# Designing a minibinder against Shewanella ecotin

The target is the serine protease inhibitor ecotin from Shewanella.

Target sequence: MNKSSTFYISIMTLLLSSNAMATSPVHHEALNSNAISTKVFTTQNYQSATETKMYPKPSEGMTQHIITLPKRENEQDYLLEVQIGKTQLVDCNQHRLMGKLEQLTVEGWGYPYYQVEKVIDGPSTMKMCIEPKQSKFVPLGEGIKVQYDSRLPKVFYLPQDVQIRYRLWKTHSDYLFTSE

Starting minibinder: MSVADFSAAGYSGDMDEYFAEVMQLPPEERRKAVRKSVNLMKKVAFSRDEILSFFNKYMTLNDDDRAVIEEALQ

A model of the two together, with the target as the first chain:
């Protein structure tokens, strides 16, 4: 027995839109993407919170990016993928970035965080491009996939012109064995 | 390699295609591309061992490549 054939990614979120019509119906949205919280701080606008106060303030020229995942059932079935990069105007060639992603820990506490001190343009192909350039997110490397864990914020220190994009991965099947 | 195990220098899988092209270049152009890659990695503070691990991941190195890498690391 198990409900392996009927997985819902479904918890309905009721959103109240503030509009001039007080009788407007309530809109429903998928819960998982709306519940993920992201915050970005510079040295100048830094605000600590109870759950993040152990992490250091970003230094000048750096930004602190915080991803907070909501509690959910079966968190072990999910991964958070995070890609670090820049949105750039690019042609048809493959464009790359170079930078060193480090995982560090808060002194005395052991809380993990990530840092990239510098990002530069990496090598690109040199094809003749006819099409106009387009705005695209150029990732720094493959990114990371980390365990979904609502107890720990994911904290990144990046140069000011560098951004993050993210998505969730979920297991598709249960465990299978190679032998009886 | 596990999904939570990117604690080392996080450099790209897209480099497979680039270095496949580099390995097909004439010798002088190949040397220039290799030297440039070493210099870019130094600019972003990759260590000698991290640079060597990078090349071992993405290229099949010949003796000329190894010599260029060592010269650029000087």
């Amino acid at each position: 027995m198990n409900k392996s054939s009927t997985f819902y990614i479904s918890i309905m979120t009721l959103l109240l839109s503030s509009n001039a019509m007080a009788t407007s119906p309530v809109h429903h949205e998928a819960l998982n993407s709306n519940a993920i919280s992201t915050k970005v701080f510079t040295t100048q606008n830094y605000q600590s919170a109870t759950e993040t106060k152990m992490y250091p303030k970003p230094s000048e020229g750096m930004t602190q990016h915080i991803i907070t995942l909501p509690k959910r059932e079966n968190e072990q079935d999910y991964l958070l993928e995070v890609q670090i990069g820049k949105t750039q105007l690019v042609d048809c060639n493959q464009h790359r970035l170079m930078g060193k992603l480090e995982q560090l820990t808060v002194e005395g506490w052991g809380y993990p965080y990530y840092q990239v001190e510098k990002v530069i343009d990496g090598p690109s192909t040199m094809k003749m491009c006819i099409e106009p350039k387009q705005s695209k997110f150029v990732p720094l490397g493959e990114g990371i996939k980390v365990q979904y864990d609502s107890r720990l914020p994911k904290v990144f220190y990046l140069p000011q012109d560098v951004q993050i994009r993210y998505r969730l991965w979920k297991t598709h099947s249960d465990y299978l064995f190679t032998s009886e | 390699m596990s999904v939570a195990d990117f604690s080392a220098a996080g450099y790209s899988g897209d480099m497979d295609e680039y270095f496949a092209e580099v390995m097909q270049l004439p010798p002088e152009e190949r040397r220039k591309a290799v030297r440039k890659s070493v210099n870019l990695m130094k600019k972003v503070a990759f260590s000698r061992d991290e640079i060597l691990s990078f090349f071992n991941k993405y290229m099949t190195l010949n003796d000329d490549d190894r010599a260029v890498i060592e010269e650029a690391l000087q």

Every structure and every verdict on binding here comes from computation, not measurement.

## Design 1: V3Y, A8M and E17T

The binder's Val3 (helix 1) and Ala8 (the following loop) make no lasting target contact, while its Glu17 (helix 2) hydrogen-bonds to ecotin's Gln94. What happens with tyrosine, methionine and threonine in their places?

Prediction: The ranking hardly moves, so the starting design remains the baseline. The binder shifts, its Tyr3 and Met8 only graze ecotin, and Thr17 loses the hydrogen bond. New packing between binder Met15 and target Met98 may compensate.

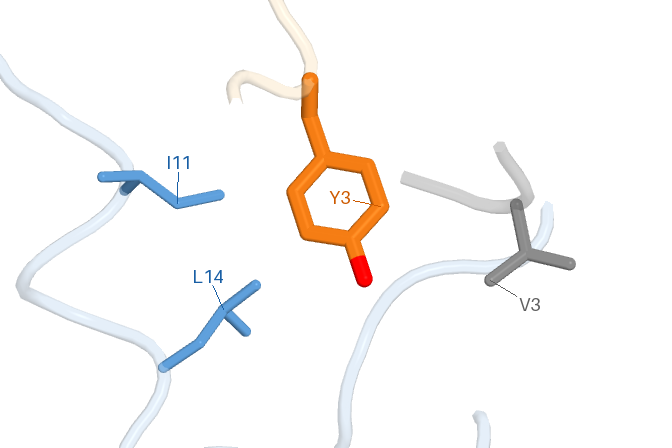
V3Y near target Ile11 and Leu14, with the old binder overlaid on the new pose (old side chain gray, new orange, target blue). Throughout, dashed lines are the polar contacts of just the one model drawn; the text follows the consensus of the predictions, so the two can differ.

## Design 2: Y18E

Tyr18, on the binder's helix 2, rests against target Arg96 and Pro123. How does glutamate fare there?

Prediction: It ranks worse and is dropped. No reliable pose emerges, but a negative charge apparently cannot replace the ring's broad packing surface, even beside an arginine.

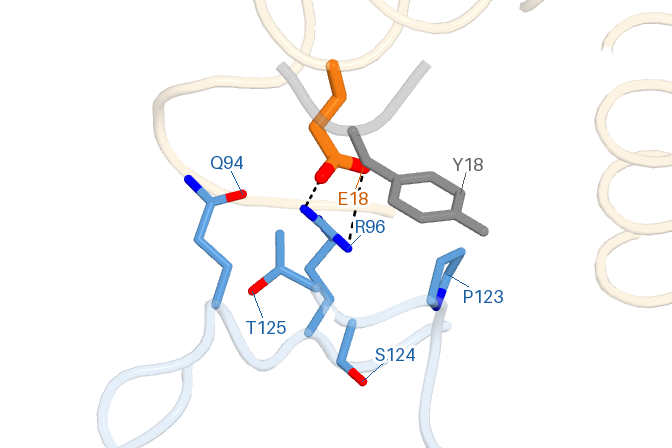
Y18E with target Gln94, Arg96 and Pro123 to Thr125.

## Design 3: A8D, S37Q and A45Y

In the binder, Ala8 has no steady partner, Ser37 (helix 3) brushes target Met98, and the backbone of loop residue Ala45 hydrogen-bonds to target Lys100. What do three larger side chains do?

Prediction: Predicted affinity rises, and this becomes the baseline. Tyr45 keeps the backbone bond and lies against target Glu117 and Lys118. Asp8 meets target Glu142 despite their like charges, and Gln37 makes only glancing contact. The added ring is a plausible contributor, though the pose shifts and no swap is isolated.

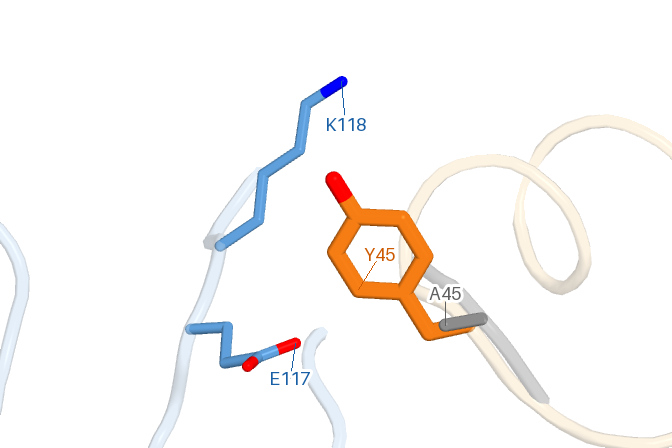
A45Y with target Glu117 and Lys118.

## Design 4: A4D and K43E

The binder's Ala4 (helix 1) is outside the interface, and its Lys43 (helix 3) leans on target Ile120. Does making both acidic matter?

Prediction: Predicted affinity holds about level, and neither swap is kept. Asp4 finds no partner, while Glu43 retains the packing and forms a salt bridge with target Lys118. That bridge may barely repay the cost of drawing charges out of water.

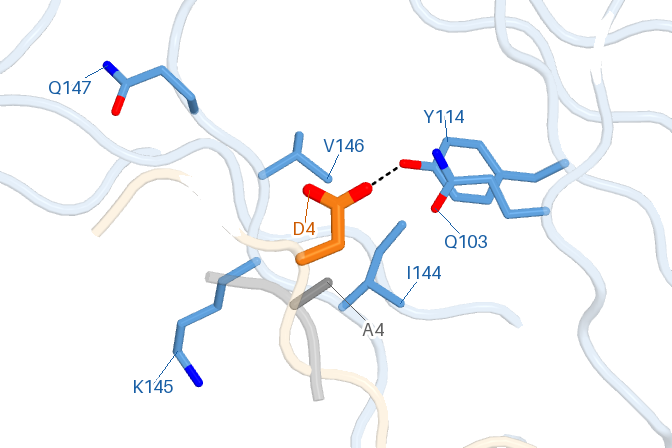
A4D with target Gln103, Tyr114 and Ile144 to Gln147.

## Design 5: M41A and K43V

On binder helix 3, Met41 sits against target Met98, and Lys43 against target Ile120. What follows from shortening both?

Prediction: The pair is computed to be unfavorable, so the baseline stands. Val43 packs against target Lys118 and Ile120, but Ala41 scarcely reaches Met98. Lost hydrophobic contact is a likely cost, as is a lost backbone hydrogen bond between binder Gly10 and target Gly99.

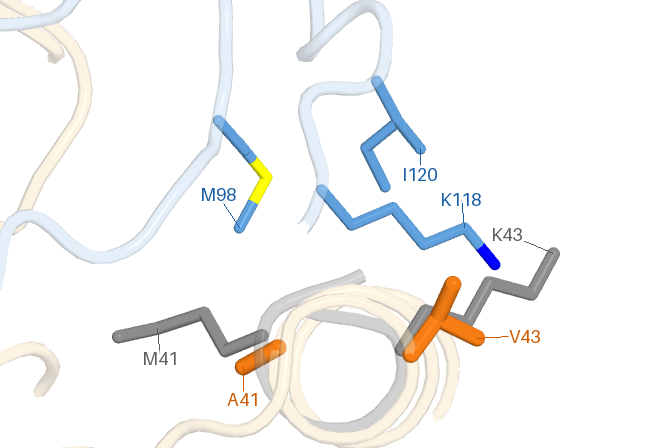
K43V and M41A with target Met98, Lys118 and Ile120.

## Design 6: L40F and M41L

The binder's Leu40 contacts target Ile120 and Gly122, while its neighbor Met41 covers target Met98. How do different hydrophobic shapes compare?

Prediction: They are predicted to diminish binding and are discarded. Both keep their partners, and Phe40 adds target Pro123, but binder Val44 and Phe46 lose some packing. The new shapes may keep nearby residues from seating properly.

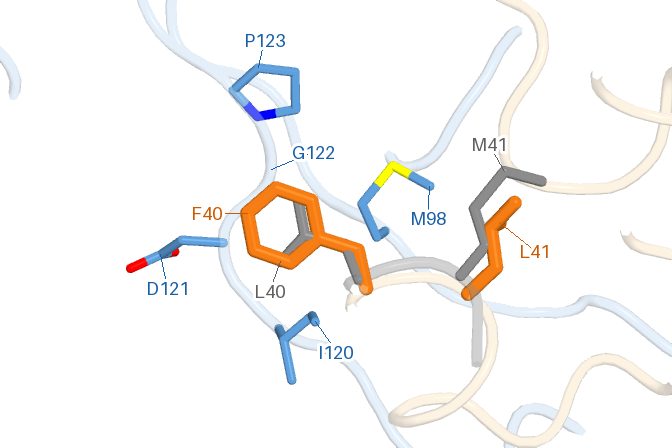
L40F and M41L with target Met98 and Ile120 to Pro123.

## Design 7: Y11F and L40G

Binder Tyr11 (helix 2) touches target Met98 and shares a backbone hydrogen bond with target Gly141. Binder Leu40 lies on target Ile120 and Gly122. What if one loses its hydroxyl and the other its whole side chain?

Prediction: The design ranks better, and both swaps enter the baseline. In the shifted pose, Phe11 only skims target Gly141 and Glu142, as Gly40 does target Met98 and Ile120. These contacts do not explain the gain, though less bulk may let the binder settle differently.

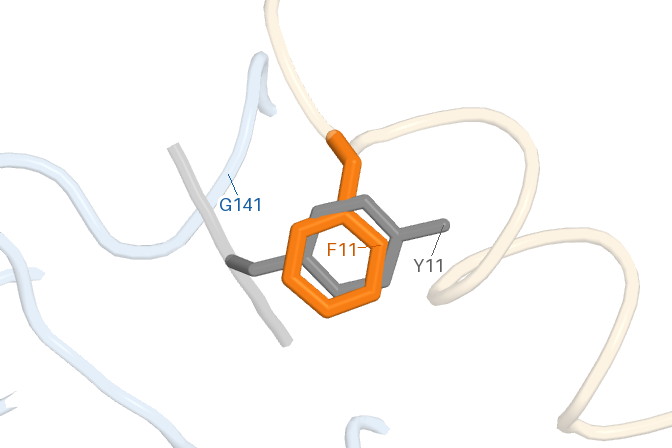
Y11F beside target Gly141, with the old binder overlaid on the new pose.

## Design 8: G40I

The binder's Gly40 just reaches target Met98 and Ile120. What does a branched hydrophobic side chain do here?

Prediction: Predicted affinity falls, so glycine stays. Ile40 packs against both residues, but the binder moves. Together with designs 6 and 7, this suggests that bulk here interferes with the overall fit.

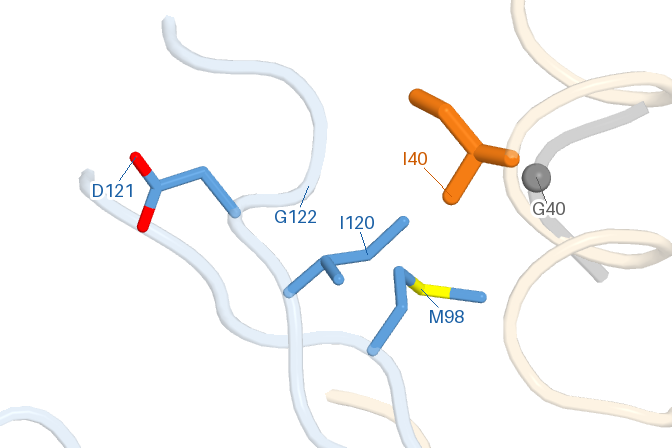
G40I with target Met98 and Ile120 to Gly122.

## Design 9: M1F and S12Q

Met1, at the binder's tip, has no stable contact, and its Ser12 (helix 2) rests on target Glu142. How do phenylalanine and glutamine perform?

Prediction: This design ranks worse and is set aside. Phe1 remains unengaged, and Gln12 hardly meets Glu142. Helix 2 gains contacts farther along, so the contacts give no clear explanation.

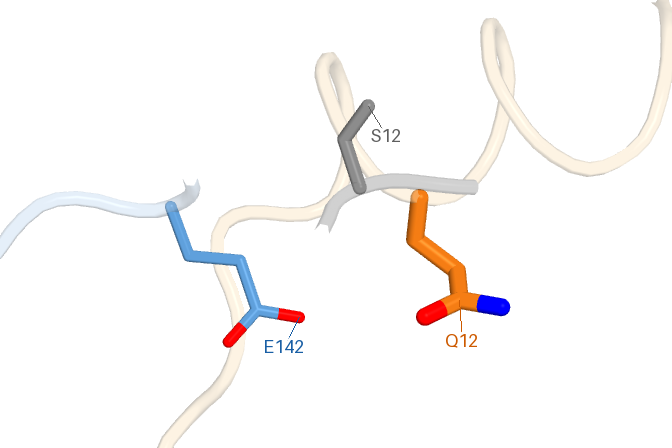
S12Q with target Glu142.

## Design 10: S12H and Y45H

Binder Ser12 touches target Glu142, while binder Tyr45 covers target Glu117 and Lys118 and bonds through its backbone to Lys100. What does histidine bring to each site?

Prediction: The swaps are computed to be unfavorable and are not kept. His12 grazes target Arg96, and His45 trades tyrosine's contacts for a hydrogen bond to Glu117. Binder Asp14 also loses its salt bridge to Arg96, and binder Met41 leaves target Met98. Either swap could be responsible.

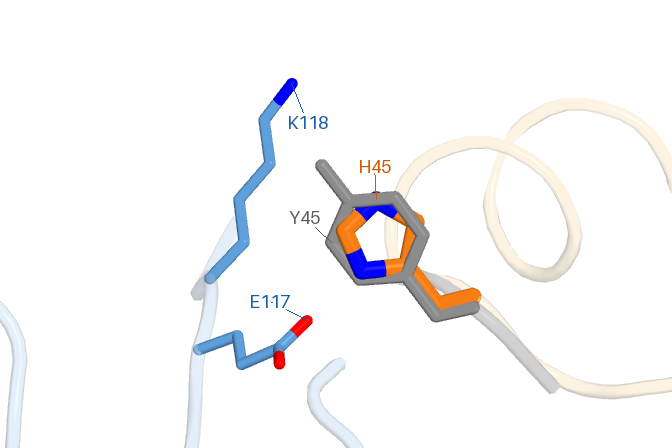
Y45H with target Glu117 and Lys118.

## Design 11: Y45L and F46Y

In the binder's loop, Tyr45 engages target Lys100, Glu117 and Lys118, and Phe46 lies over target Gly99 and Lys100. What happens with leucine and tyrosine instead?

Prediction: The result is roughly a tie, leaving the baseline unchanged. Leu45 preserves the packing without the backbone bond, while Tyr46 adds a hydrogen bond to the backbone of Gly99. Loss and gain may cancel.

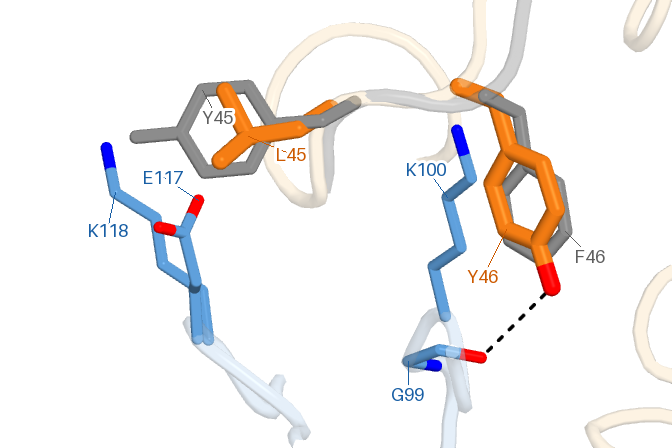
Y45L and F46Y with target Gly99, Lys100, Glu117 and Lys118.

## Design 12: M15Y and Y18A

On binder helix 2, Met15 brushes target Arg96, and Tyr18 packs against target Arg96 and Pro123. What comes of moving the ring one turn earlier?

Prediction: The move is predicted to diminish binding and is dropped. Tyr15 spans target Arg96, Met98, Gly122 and Pro123, and Ala18 touches Pro123 and Ser124. However, binder Lys43 and Val44 lose packing as the pose shifts. That loss, or the missing ring at 18, may outweigh the additions.

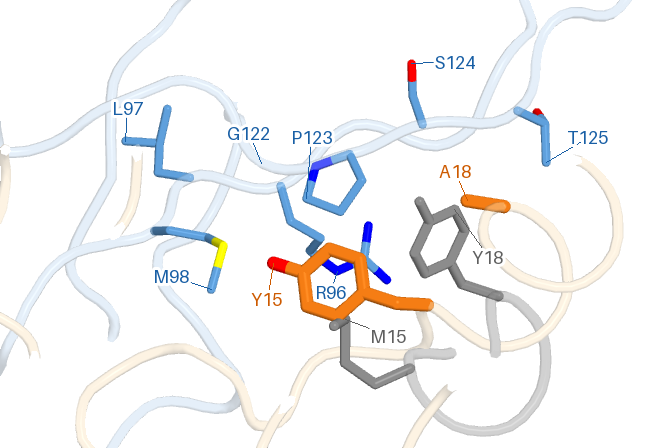
M15Y and Y18A with target Arg96 to Met98 and Gly122 to Thr125.

## Design 13: S12K

The binder's Ser12 still sits against target Glu142. How does lysine fare as the only swap?

Prediction: Lysine is predicted to boost binding and joins the baseline. It makes no persistent contact itself, but the shifted binder packs Asp8 against target Glu142, and Phe11 against target Arg96 and Gly141. Its positive charge, which glutamine lacks and histidine rarely carries, may ease the repulsion between Asp8 and Glu142.

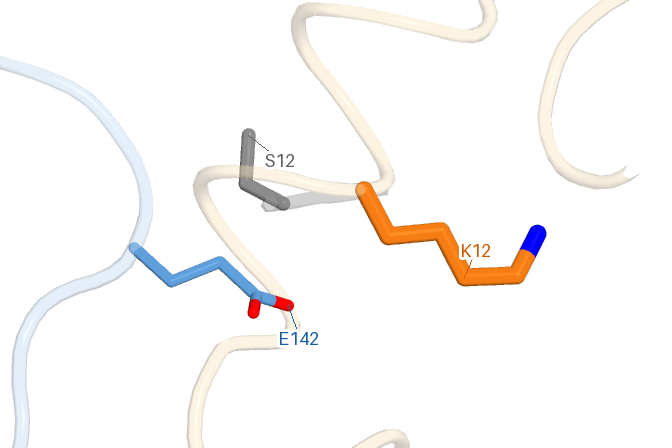
S12K with target Glu142.

## Design 14: E17D and Y18D

Binder Glu17 now contacts target Thr125 and forms a salt bridge with target Lys127, while binder Tyr18 covers target Pro123 and Ser124. What do two aspartates do?

Prediction: Predicted affinity falls sharply, and the baseline holds. Asp17 loses contact, and although Asp18 pairs with target Arg96, binder Asp8 and Phe11 lose packing. As in design 2, an acid seems a poor substitute for the ring, though shortening residue 17 may also matter.

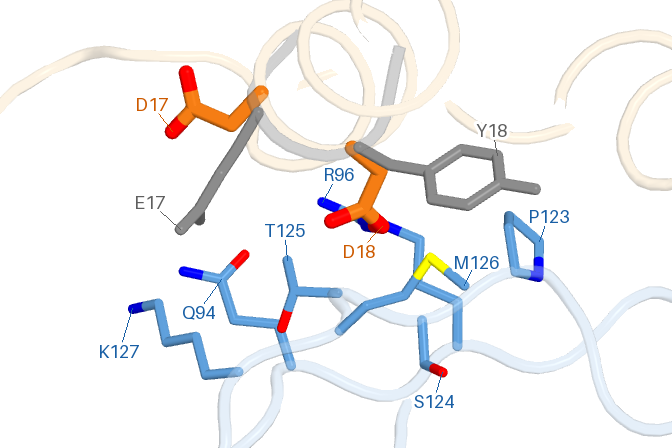
Y18D and E17D with target Gln94, Arg96 and Pro123 to Lys127.

## Design 15: F11S

The binder's Phe11 nestles against target Arg96, Gly141 and Glu142. What is the effect of a small polar residue?

Prediction: Serine ranks far worse and is rejected. It retains only Glu142, and binder Asp8, Asp14 and Glu17 all lose packing. The ring probably helps position this whole stretch.

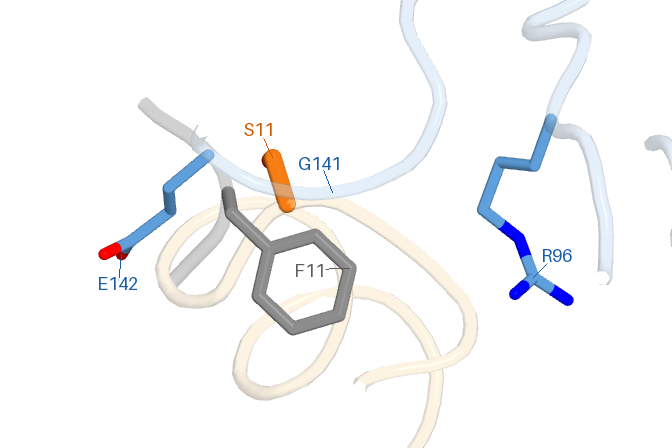
F11S with target Arg96, Gly141 and Glu142.

## Design 16: V44L and E50W

Binder Val44 (helix 3) fits among target Met98, Gly99, Lys118 and Ile120, and binder Glu50 (helix 4) forms a salt bridge with target Lys100. What if both grow?

Prediction: The combination is computed to be strongly unfavorable and is not kept. With no trustworthy pose, the cause is uncertain: leucine may crowd a snug site, and tryptophan cannot form the salt bridge.

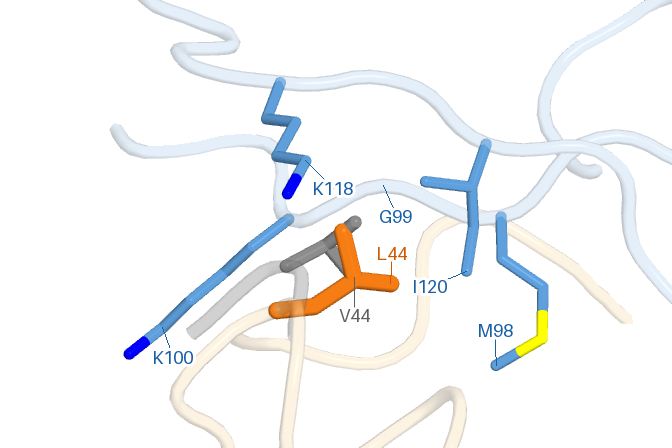
V44L with target Met98 to Lys100, Lys118 and Ile120.

## Design 17: D8N, G40A and V44A

The binder's Asp8 touches target Glu142 and hydrogen-bonds to the backbone of target Gly143. Its Gly40 skims ecotin's Met98 and Ile120, against which binder Val44 packs. How do three modest swaps add up?

Prediction: They rank far worse, and the baseline is retained. No dependable pose results. Trimming Val44 could leave a hydrophobic gap, but the other swaps may contribute.

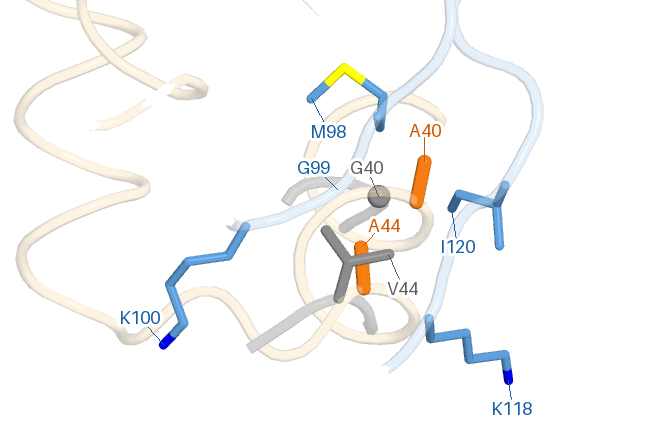
V44A and G40A with target Met98 to Lys100, Lys118 and Ile120.

## Design 18: F11I, V22L and K57Y

Binder Phe11 lies against target Arg96, Gly141 and Glu142. The binder's Val22 (helix 2) and Lys57 (helix 4) graze target Met126 and Glu142, respectively. What do isoleucine, leucine and tyrosine change?

Prediction: Predicted affinity falls steeply, so none is kept. Ile11 and Tyr57 have no steady contact, and Leu22 remains marginal. Losing the ring at 11 is the likeliest cause, given design 15.

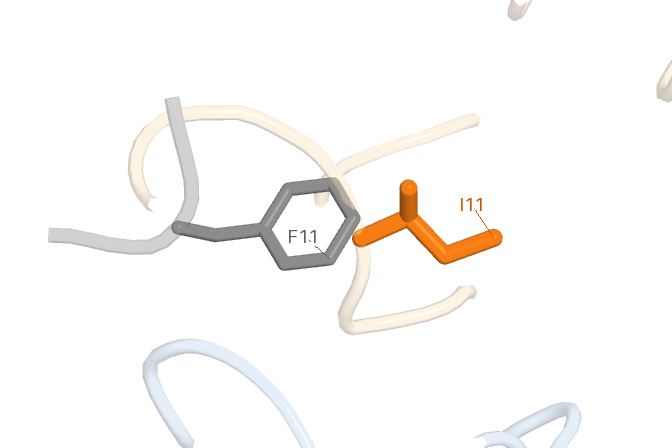
F11I with the old binder overlaid on the new pose and no target residue near enough to draw.

## What ecotin wants from a binder

Design 13 is the best overall. It carries A8D, Y11F, S12K, S37Q, L40G and A45Y, ranks far better than the start, and has a confidently predicted interface.

Final sequence: MSVADFSDAGFKGDMDEYFAEVMQLPPEERRKAVRKQVNGMKKVYFSRDEILSFFNKYMTLNDDDRAVIEEALQ

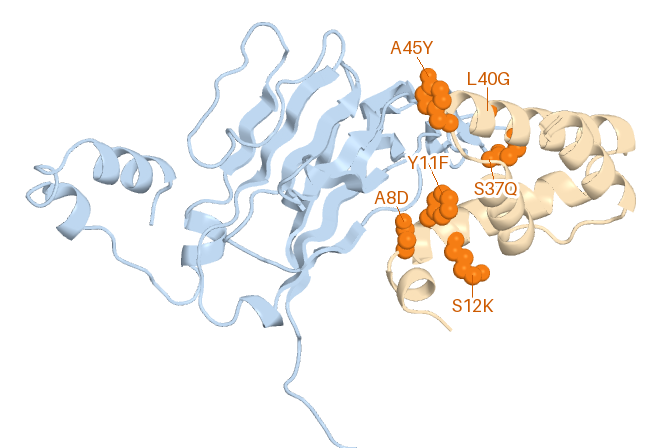
The final complex, with ecotin pale blue, the binder pale orange and side chains that differ from the start as orange spheres.

Around ecotin's Met98 and Ile120, the predictions favor hydrophobic Met41 and Val44 on the binder, with glycine leaving room at 40. Nearby, binder Tyr45 covers target Glu117 and Lys118, binder Phe46 covers target Gly99 and Lys100, and the binder's acidic Glu50 pairs with Lys100. Leucine at 45 together with tyrosine at 46 is tolerated.

On binder helix 2, they favor aromatic rings: Phe11 against target Arg96, Gly141 and Glu142, and Tyr18 against target Pro123 and Ser124. Lysine is preferred at 12, even without direct contact. Acidic binder residues complete the modelled interface, with Asp14 and Glu17 pairing with target Arg96 and Lys127, and Asp8 and Glu21 hydrogen-bonding to the target backbone at Gly143 and Met126.

The predictions argue against removing either helix 2 ring or adding bulk at 40. They also caution against altering Met41, Val44 or Glu50, though those change only alongside other swaps. An extra salt bridge or more local packing is not expected to help if it unseats the rest of the binder.